Side-chain changes in a minibinder against Hcp

A strand-borne phenylalanine, touched by both a strand and a helix of the starting binder, marked the site on Hcp, the type VI secretion system needle protein of a Porphyromonadaceae bacterium. All complexes were modelled, and the binding outcomes were predicted from them rather than measured.

Target sequence: MLNLLPLAHINAKFILDGKNYDVEHFRIGLAQPTDHKGQPQHEIKGGQINITLSHIADDNLYQWAKTSTLTKGGTVLFQTDLGITVLCVIFENAYCINLLRDIDAVKGSSTTLTISAEKISLNGLEHDNFWPDK

Starting 88-residue minibinder: HDPNKALIIKAKATLQVEKLDDGGSKNTLTVDITLKLVPKEEAAKLPPVEVEVKMPIDGEESPEIKAMREIFTIFANFFLKLAELAQQ

The two are predicted to dock like this:
């Protein structure tokens, strides 16, 4: 079916340990990609991700941030309001190296995580093969 | 779900390549994506989507640069889709 969809809105979610967090800003910085000898084409090794949540952090995020030896895998998912995935960013073996809480009496609270991941994978709109059964 | 708010999207991607003294290279990709709900009266004064993409102009296409350009292209295609969705 042709998708001249009136998709006016998109959202971003951060998924960690089965919990969903609302994302208002995503930043990824990569340096010197690993590209030789058996590396997946879209797989990125070593990188920093910044995720700003539109709310306060829960205990799960604080425990990750304060435990310097704890690694986790997680997903940042960009979807339309109809649930169509436009970009999926997956990180593995990642440390949370900073958690910054911003409290504004007018604008509300936000939380910024700095994440250092051993492996980052990118899945784009090519995962549309999940679509037909929506 | 606030009916008085609209989504504003800002997206920027920059790829820079720096050659090092030892013949290697340092490739830096930076991507920023902001998805922010703002009041509709403020949204009317802003473009719904802002996209900025920067690439190196010249240079040898080494395997490292080619791989980074492929990653950059994934984000660039995503940015184009964001712009398409916001105009609908």

The binder's second strand paired with the Hcp backbone from Hcp Glu24 to Hcp Gln32, and its second helix covered a largely hydrophobic surface alongside. Each trial altered the template, meaning the best design so far. Target residues, singly or in series, are preceded by Hcp; all others belong to the binder.

Trial 1. In p.Lys26Leu + p.Ile33Thr, the second strand lost a lysine that grazed Hcp Gln32 and an isoleucine that rested on Hcp Phe78. These changes weakened predicted binding. Leu26 reached Hcp Pro33, while Thr33 kept its backbone bond to Hcp Phe26 but left Hcp Phe78. A small polar side chain probably suited this aromatic patch poorly.

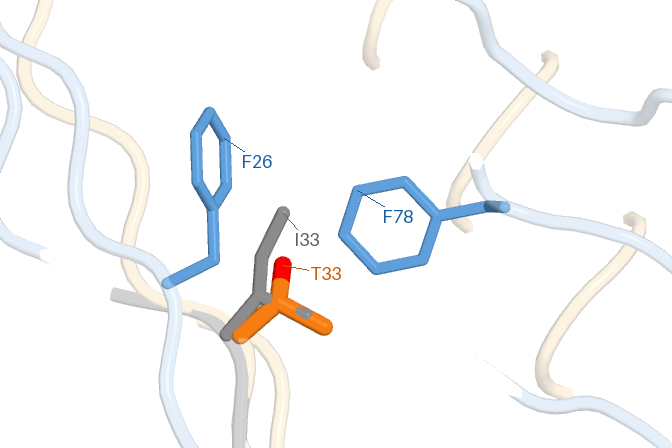
Binder p.Ile33Thr beside Hcp Phe26 and Phe78, with the old side chain gray, the new orange and target residues blue. These views use one predicted model apiece and draw its polar contacts as dashes; the description keeps to bonds found in a majority of the models.

Trial 2. The helix changes p.Ile74His + p.Lys81Trp replaced residues lying against Hcp His42 and Leu125, respectively. For predicted binding, the pair was very harmful. His74 only brushed Hcp Leu125, Trp81 found no stable partner, and the strand pairing slipped by two residues, suggesting that helix packing helped hold the register.

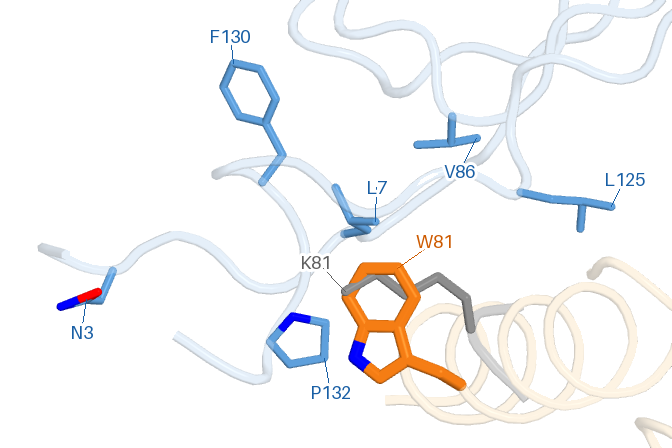
Binder p.Lys81Trp with Hcp Val86, Leu125 and Phe130.

Trial 3. Before p.Asn27Ala + p.Glu64Gln, strand residue Asn27 shared a backbone bond with Hcp Gln32, and helix residue Glu64 had no lasting contact. The modelled interaction benefited, and the variant became the template. Ala27 kept the bond, Gln64 met Hcp Gln32 and Pro40, and Ser25 extended the pairing to Hcp Thr34. Losing a charge may have let the helix settle, although neither change was tested alone.

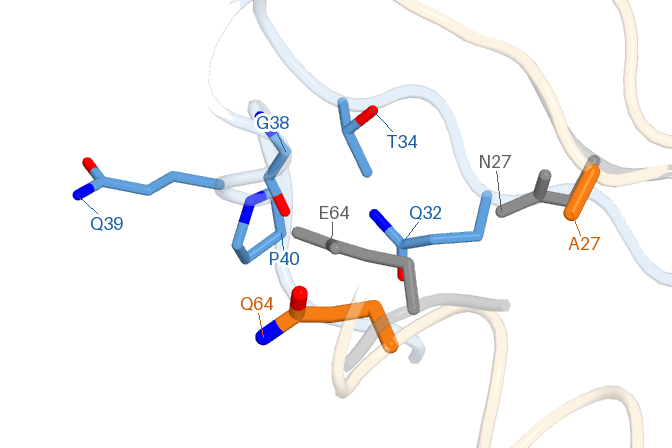
Binder p.Asn27Ala + p.Glu64Gln near Hcp Gln32, Thr34 and Pro40, the old binder overlaid on the new pose.

Trial 4. The changes p.Leu7Thr + p.Ser62Phe altered a first-strand residue skimming Hcp His9 and Ile10 and a loop residue skimming Hcp Thr34 and Gly38. Versus the template, the variant was predicted to bind worse. Thr7 remained marginal and Phe62 made no steady contact. A new salt bridge between Lys5 and Hcp Asp81 apparently failed to offset packing lost by Asp32, Leu35 and Gln64.

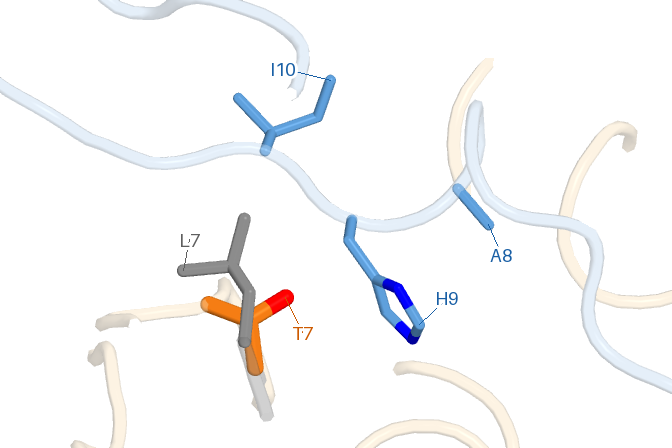
Binder p.Leu7Thr near Hcp Ala8, His9 and Ile10, the old binder overlaid on the new pose.

Trial 5. In the helix, p.Phe75Lys + p.Leu85Ile replaced a ring seated among Hcp Phe26, Ile28, Leu87 and Leu122 and a leucine lightly touching Hcp Leu7, Ala8 and Thr80. The changes greatly weakened predicted binding. The binder could not be placed reliably, plausibly because burying lysine's charge in that hydrophobic cluster was costly.

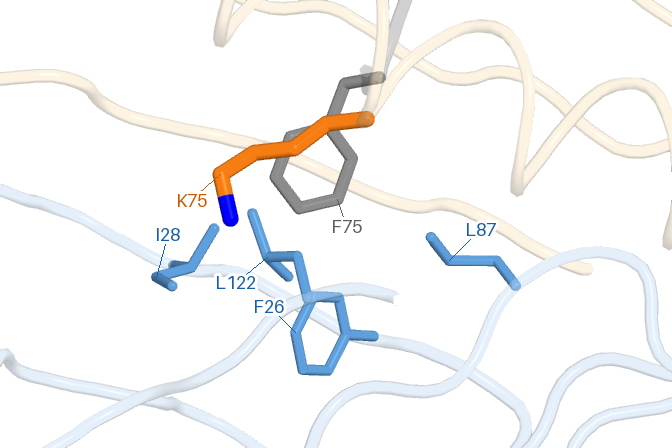
Binder p.Phe75Lys overlaid on the earlier pose, with Hcp Phe26, Ile28, Leu87 and Leu122.

Trial 6. The pair p.Ile33Thr + p.Leu35Phe altered two strand residues touching Hcp Phe78, with Leu35 also covering Hcp Ile10, Asn11 and Ala12. For computed binding, it was very harmful. Both backbone bonds and most packing survived, so the contacts did not explain the size of the loss. Thr33, shared with trial 1, was a plausible contributor.

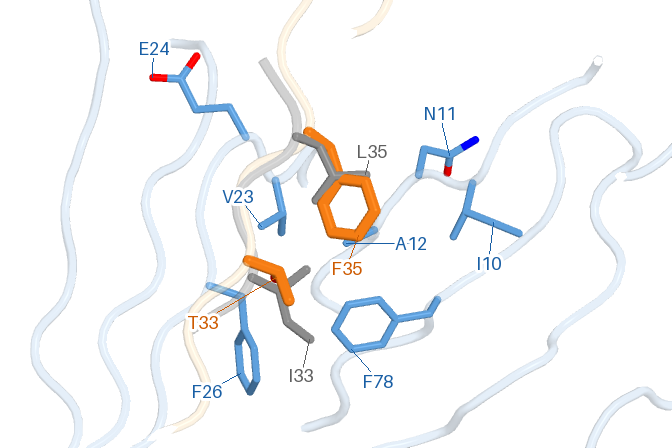
Binder p.Ile33Thr + p.Leu35Phe with Hcp Ile10, Ala12, Phe26 and Phe78.

Trial 7. Before p.Ala27Gln + p.Thr28Arg, Ala27 bonded to the Hcp Gln32 backbone and its neighbour grazed Hcp Leu30 and Ala31. The predicted interaction suffered. The new residues kept those contacts, but Gln64 left Hcp Gln32 and Pro40, perhaps because longer strand side chains displaced the helix.

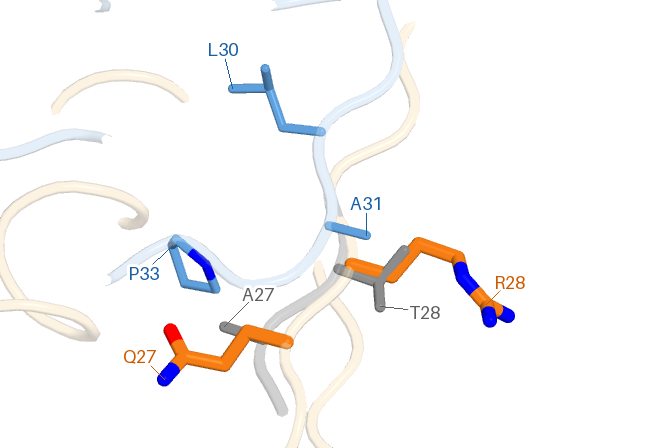
Binder p.Ala27Gln + p.Thr28Arg near Hcp Leu30, Ala31 and Pro33, the old binder overlaid on the new pose.

Trial 8. The changes p.Asp32Lys + p.Phe78Met removed a strand aspartate, hydrogen-bonded to Hcp His25 and lying against Hcp Arg27, and a helix ring contacting Hcp Phe78, Val86 and Leu87. Versus the template, the variant was expected to bind far worse. In a different pose, Lys32 lay near Hcp Arg27 and Met78 moved to Hcp Leu122 and Leu125. Charge repulsion and lost aromatic packing could both have contributed.

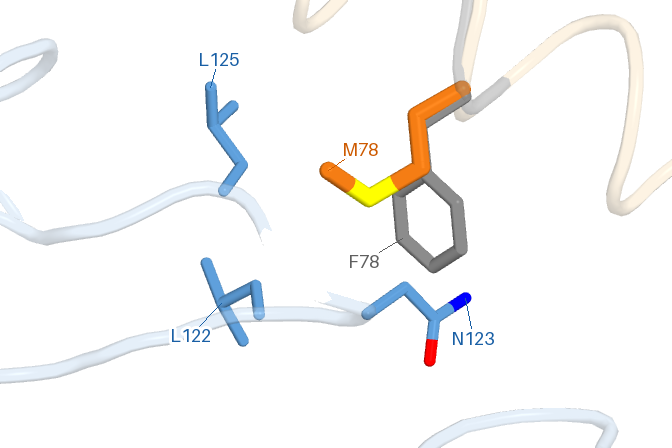
Binder p.Phe78Met near Hcp Leu122, Asn123 and Leu125, the old binder overlaid on the new pose.

Trial 9. With p.Ile74Tyr + p.Ala86Ile, the helix exchanged an isoleucine resting on Hcp Leu122 and Leu125 and an alanine just reaching Hcp Leu7. The changes weakened modelled binding. Ile86 gained Hcp Ile10, but Tyr74 made only glancing contacts, and Phe75 lost Hcp Phe26 and Ile28. Like histidine earlier, a polar ring probably fitted position 74 poorly.

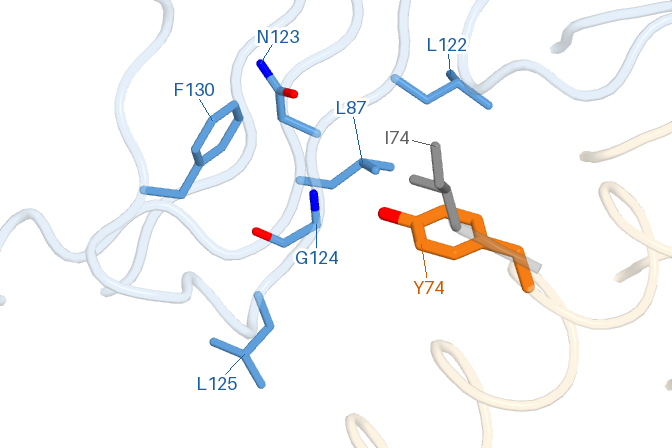
Binder p.Ile74Tyr with Hcp Leu87, Leu122, Gly124 and Leu125.

Trial 10. Near the helix end, p.Leu85Ile + p.Ala86Met replaced two residues faintly touching Hcp Leu7, with Leu85 also brushing Hcp Ala8 and Thr80. For predicted binding, the pair was beneficial, and it was carried forward. Ile85 engaged Hcp Ala8, Ile10, Val86 and Trp131, while Met86 and Leu7 both met Hcp Ile10. Fuller hydrophobic burial around that residue likely explained the gain.

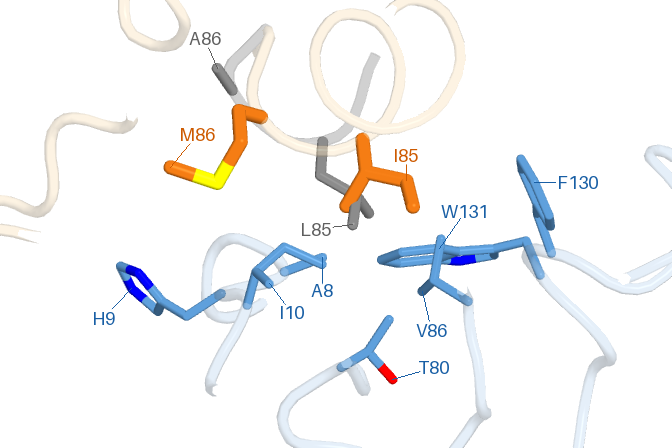
Binder p.Leu85Ile + p.Ala86Met with Hcp Ala8, Ile10, Val86 and Trp131.

Trial 11. Before p.Leu35Thr + p.Met68Tyr, Leu35 covered Hcp Ile10, Asn11 and Ala12, and helix residue Met68 lay on Hcp Leu30 and Gln32. The computed interaction suffered greatly. The binder docked differently, with Thr35 pairing to Hcp Phe26 instead of Hcp Glu24 and Tyr68 meeting Hcp Thr34. A sizeable hydrophobic residue at position 35 may have helped fix the register.

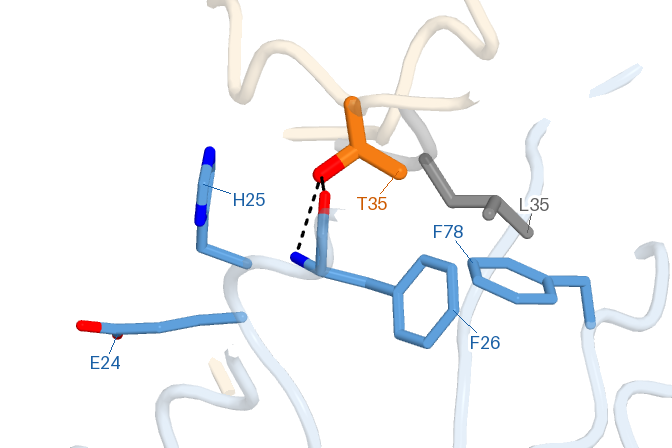
Binder p.Leu35Thr near Hcp Glu24, His25, Phe26 and Phe78, the old binder overlaid on the new pose.

Trial 12. The pair p.Leu35Met + p.Glu70Asp altered the same leucine and a helix glutamate that grazed Hcp Gln41. Versus the template, the variant was predicted to bind about equally well, and it was not kept. Met35 touched Hcp Ile10, Asn11 and Phe78, apparently standing in for leucine, while Asp70 had no stable partner.

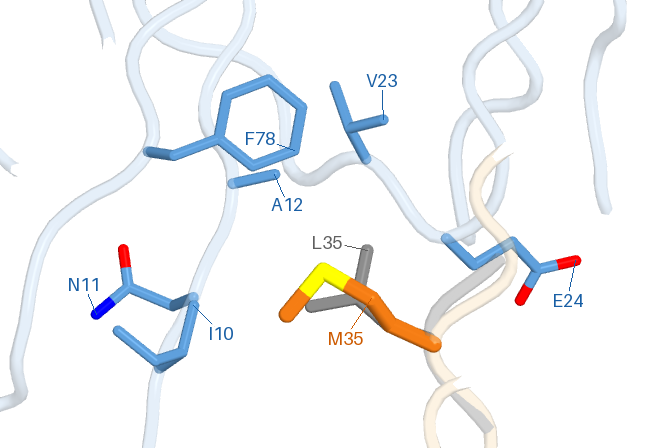
Binder p.Leu35Met with Hcp Ile10, Asn11 and Phe78.

Trial 13. The changes p.Ile33Ala + p.Ile65Leu replaced the strand isoleucine on Hcp Phe78 and a helix residue without lasting target contact. They sharply weakened predicted binding. Leu65 reached Hcp Thr34, but Ala33 lost Hcp Phe78, and Ile9 and Ile85 left Hcp Ile10. Alanine was probably too short to fill the space.

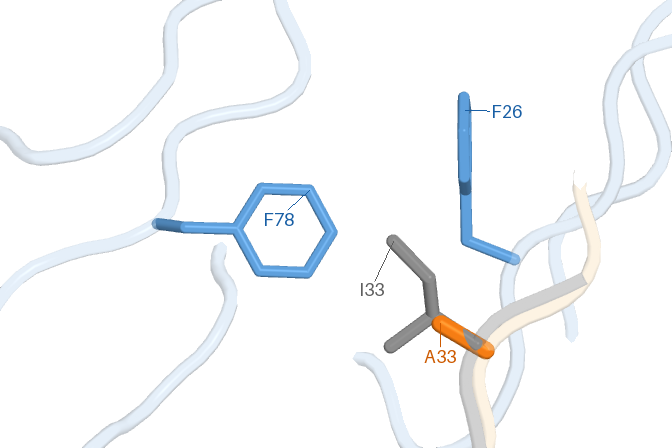
Binder p.Ile33Ala with Hcp Phe26 and Phe78.

Trial 14. In p.Leu35Phe + p.Pro63Arg, the leucine over Hcp Ile10, Asn11 and Ala12 was exchanged along with a helix proline skimming Hcp Gly38. For modelled binding, the pair was essentially inconsequential, and the template stood. Phe35 kept those contacts and added packing against Hcp Glu24 and Phe78; Arg63 made no steady contact. This tolerance pointed to Thr33 as the likelier liability in trial 6.

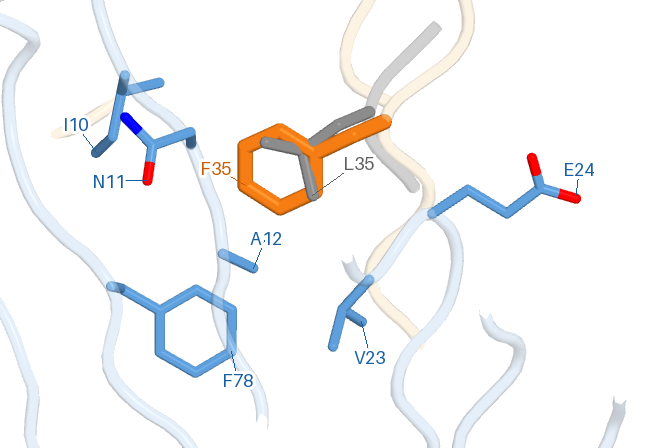
Binder p.Leu35Phe with Hcp Ile10, Asn11, Ala12, Glu24 and Phe78.

Trial 15. Before p.Val31Met + p.Ile85Trp, strand residue Val31 sat on Hcp Ile28, and Ile85 contacted Hcp Ala8, Ile10, Val86 and Trp131. The predicted interaction suffered. Met31 added Hcp Phe26, whereas Trp85 engaged only Hcp Ile10 and Thr80. Either larger side chain may have fitted less snugly than its compact, branched predecessor.

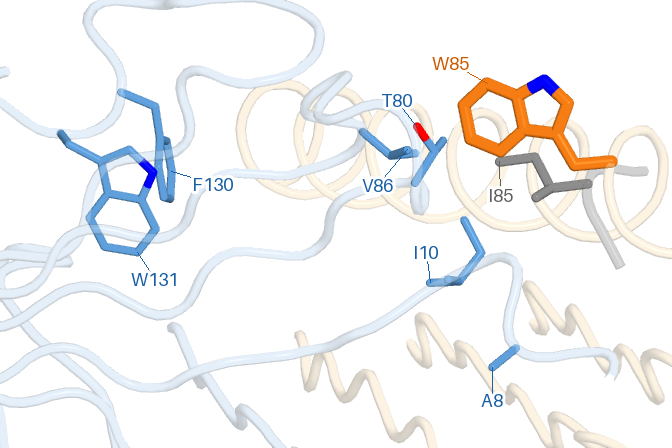
Binder p.Ile85Trp with Hcp Ala8, Ile10, Thr80, Val86 and Trp131.

Trial 16. The pair p.Ile33Val + p.Ser62Thr altered the isoleucine on Hcp Phe78 and a loop serine with no stable contact. Versus the template, the variant was computed to bind better, and it became the new template. Val33 retained the packing and backbone bond, and Thr62 stayed free of the target. The contacts did not explain the gain, although valine preserved a nonpolar, branched side chain suited to a strand.

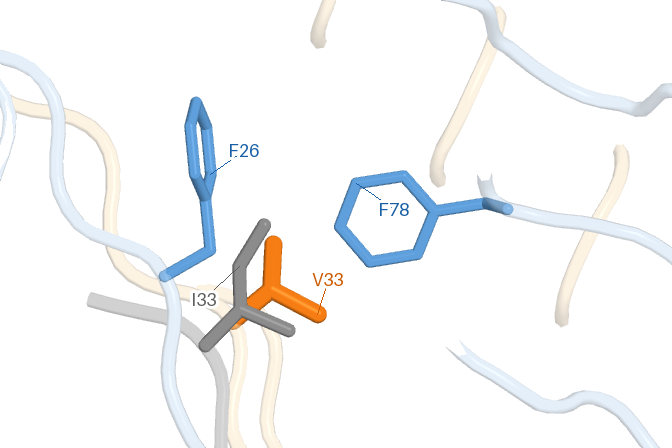
Binder p.Ile33Val with Hcp Phe26 and Phe78.

Trial 17. The helix changes p.Gln64Glu + p.Ile71Lys replaced a glutamine against Hcp Gln32, Thr34 and Pro40 and an isoleucine against Hcp Leu30 and Phe130. They greatly weakened predicted binding. The pose shifted, leaving Glu64 on Hcp Gly38 and Lys71 scarcely reaching Hcp Leu125, Glu126 and His127. Charges were probably hard to accommodate on this packed face.

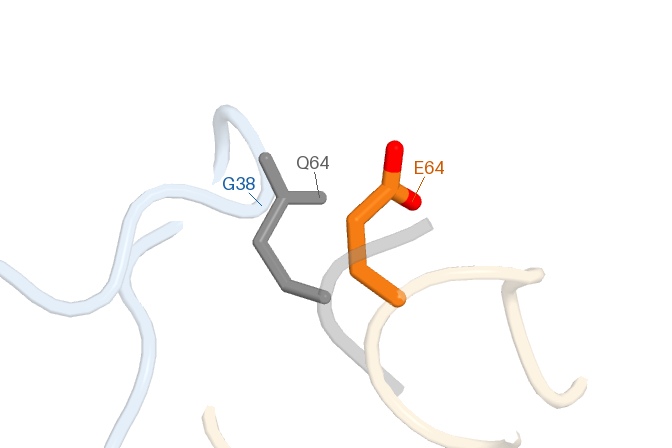
Binder p.Gln64Glu near Hcp Gly38, the old binder overlaid on the new pose.

Trial 18. The pair p.Ala27Gln + p.Val31Phe altered residues backbone-paired with Hcp Gln32 and Ile28, respectively, the valine also packing against its partner. For expected binding, it was very harmful. No reliable arrangement emerged. Phe31 may have overcrowded the interface, although Gln27 had also accompanied the loss in trial 7.

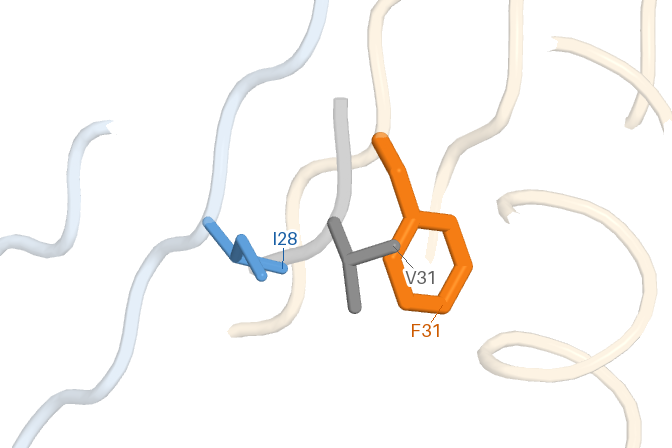
Binder p.Val31Phe overlaid on the earlier pose, with Hcp Ile28.

The best design came from trial 16 and carried p.Asn27Ala + p.Ile33Val + p.Ser62Thr + p.Glu64Gln + p.Leu85Ile + p.Ala86Met. Its interface was modelled with confidence, and it was predicted to bind far better than the starting design.

Final sequence: HDPNKALIIKAKATLQVEKLDDGGSKATLTVDVTLKLVPKEEAAKLPPVEVEVKMPIDGEETPQIKAMREIFTIFANFFLKLAEIMQQ

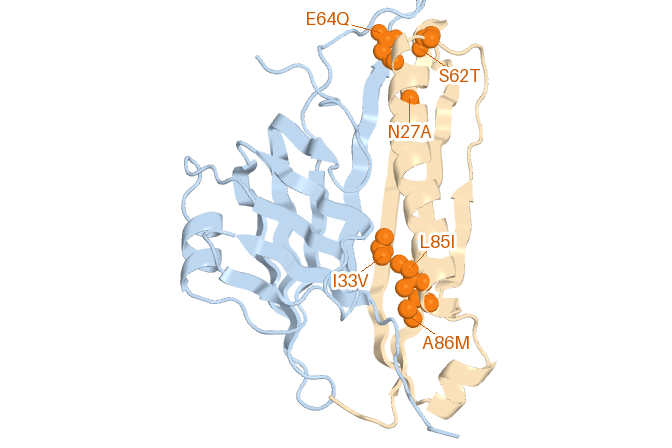
The final complex, with Hcp pale blue, the binder pale orange and side chains differing from the start as orange spheres.

Overall, the predictions favored a strand paired with the backbone from Hcp Glu24 to Hcp Thr34 and bearing well-sized nonpolar side chains: Ala27, Leu29 on Hcp Leu30, Val31 on Hcp Ile28, and Val33 on Hcp Phe78. Position 35 accepted leucine, methionine or phenylalanine, and Asp32 complemented Hcp His25 and Arg27. On the helix, they favored neutral Gln64, aliphatic Ile71 and Ile74, aromatic Phe75 and Phe78 around Hcp Leu87, and Leu82, Ile85 and Met86 gathered around Hcp Ile10.

Because changes came in pairs, individual preferences remained inferences. The predictions argued against threonine or alanine at binder position 33, threonine at 35, added bulk at 27, 31 or 85, polar rings at 74, a positive charge facing Hcp Arg27, and charged residues at helix positions 64, 71 and 75.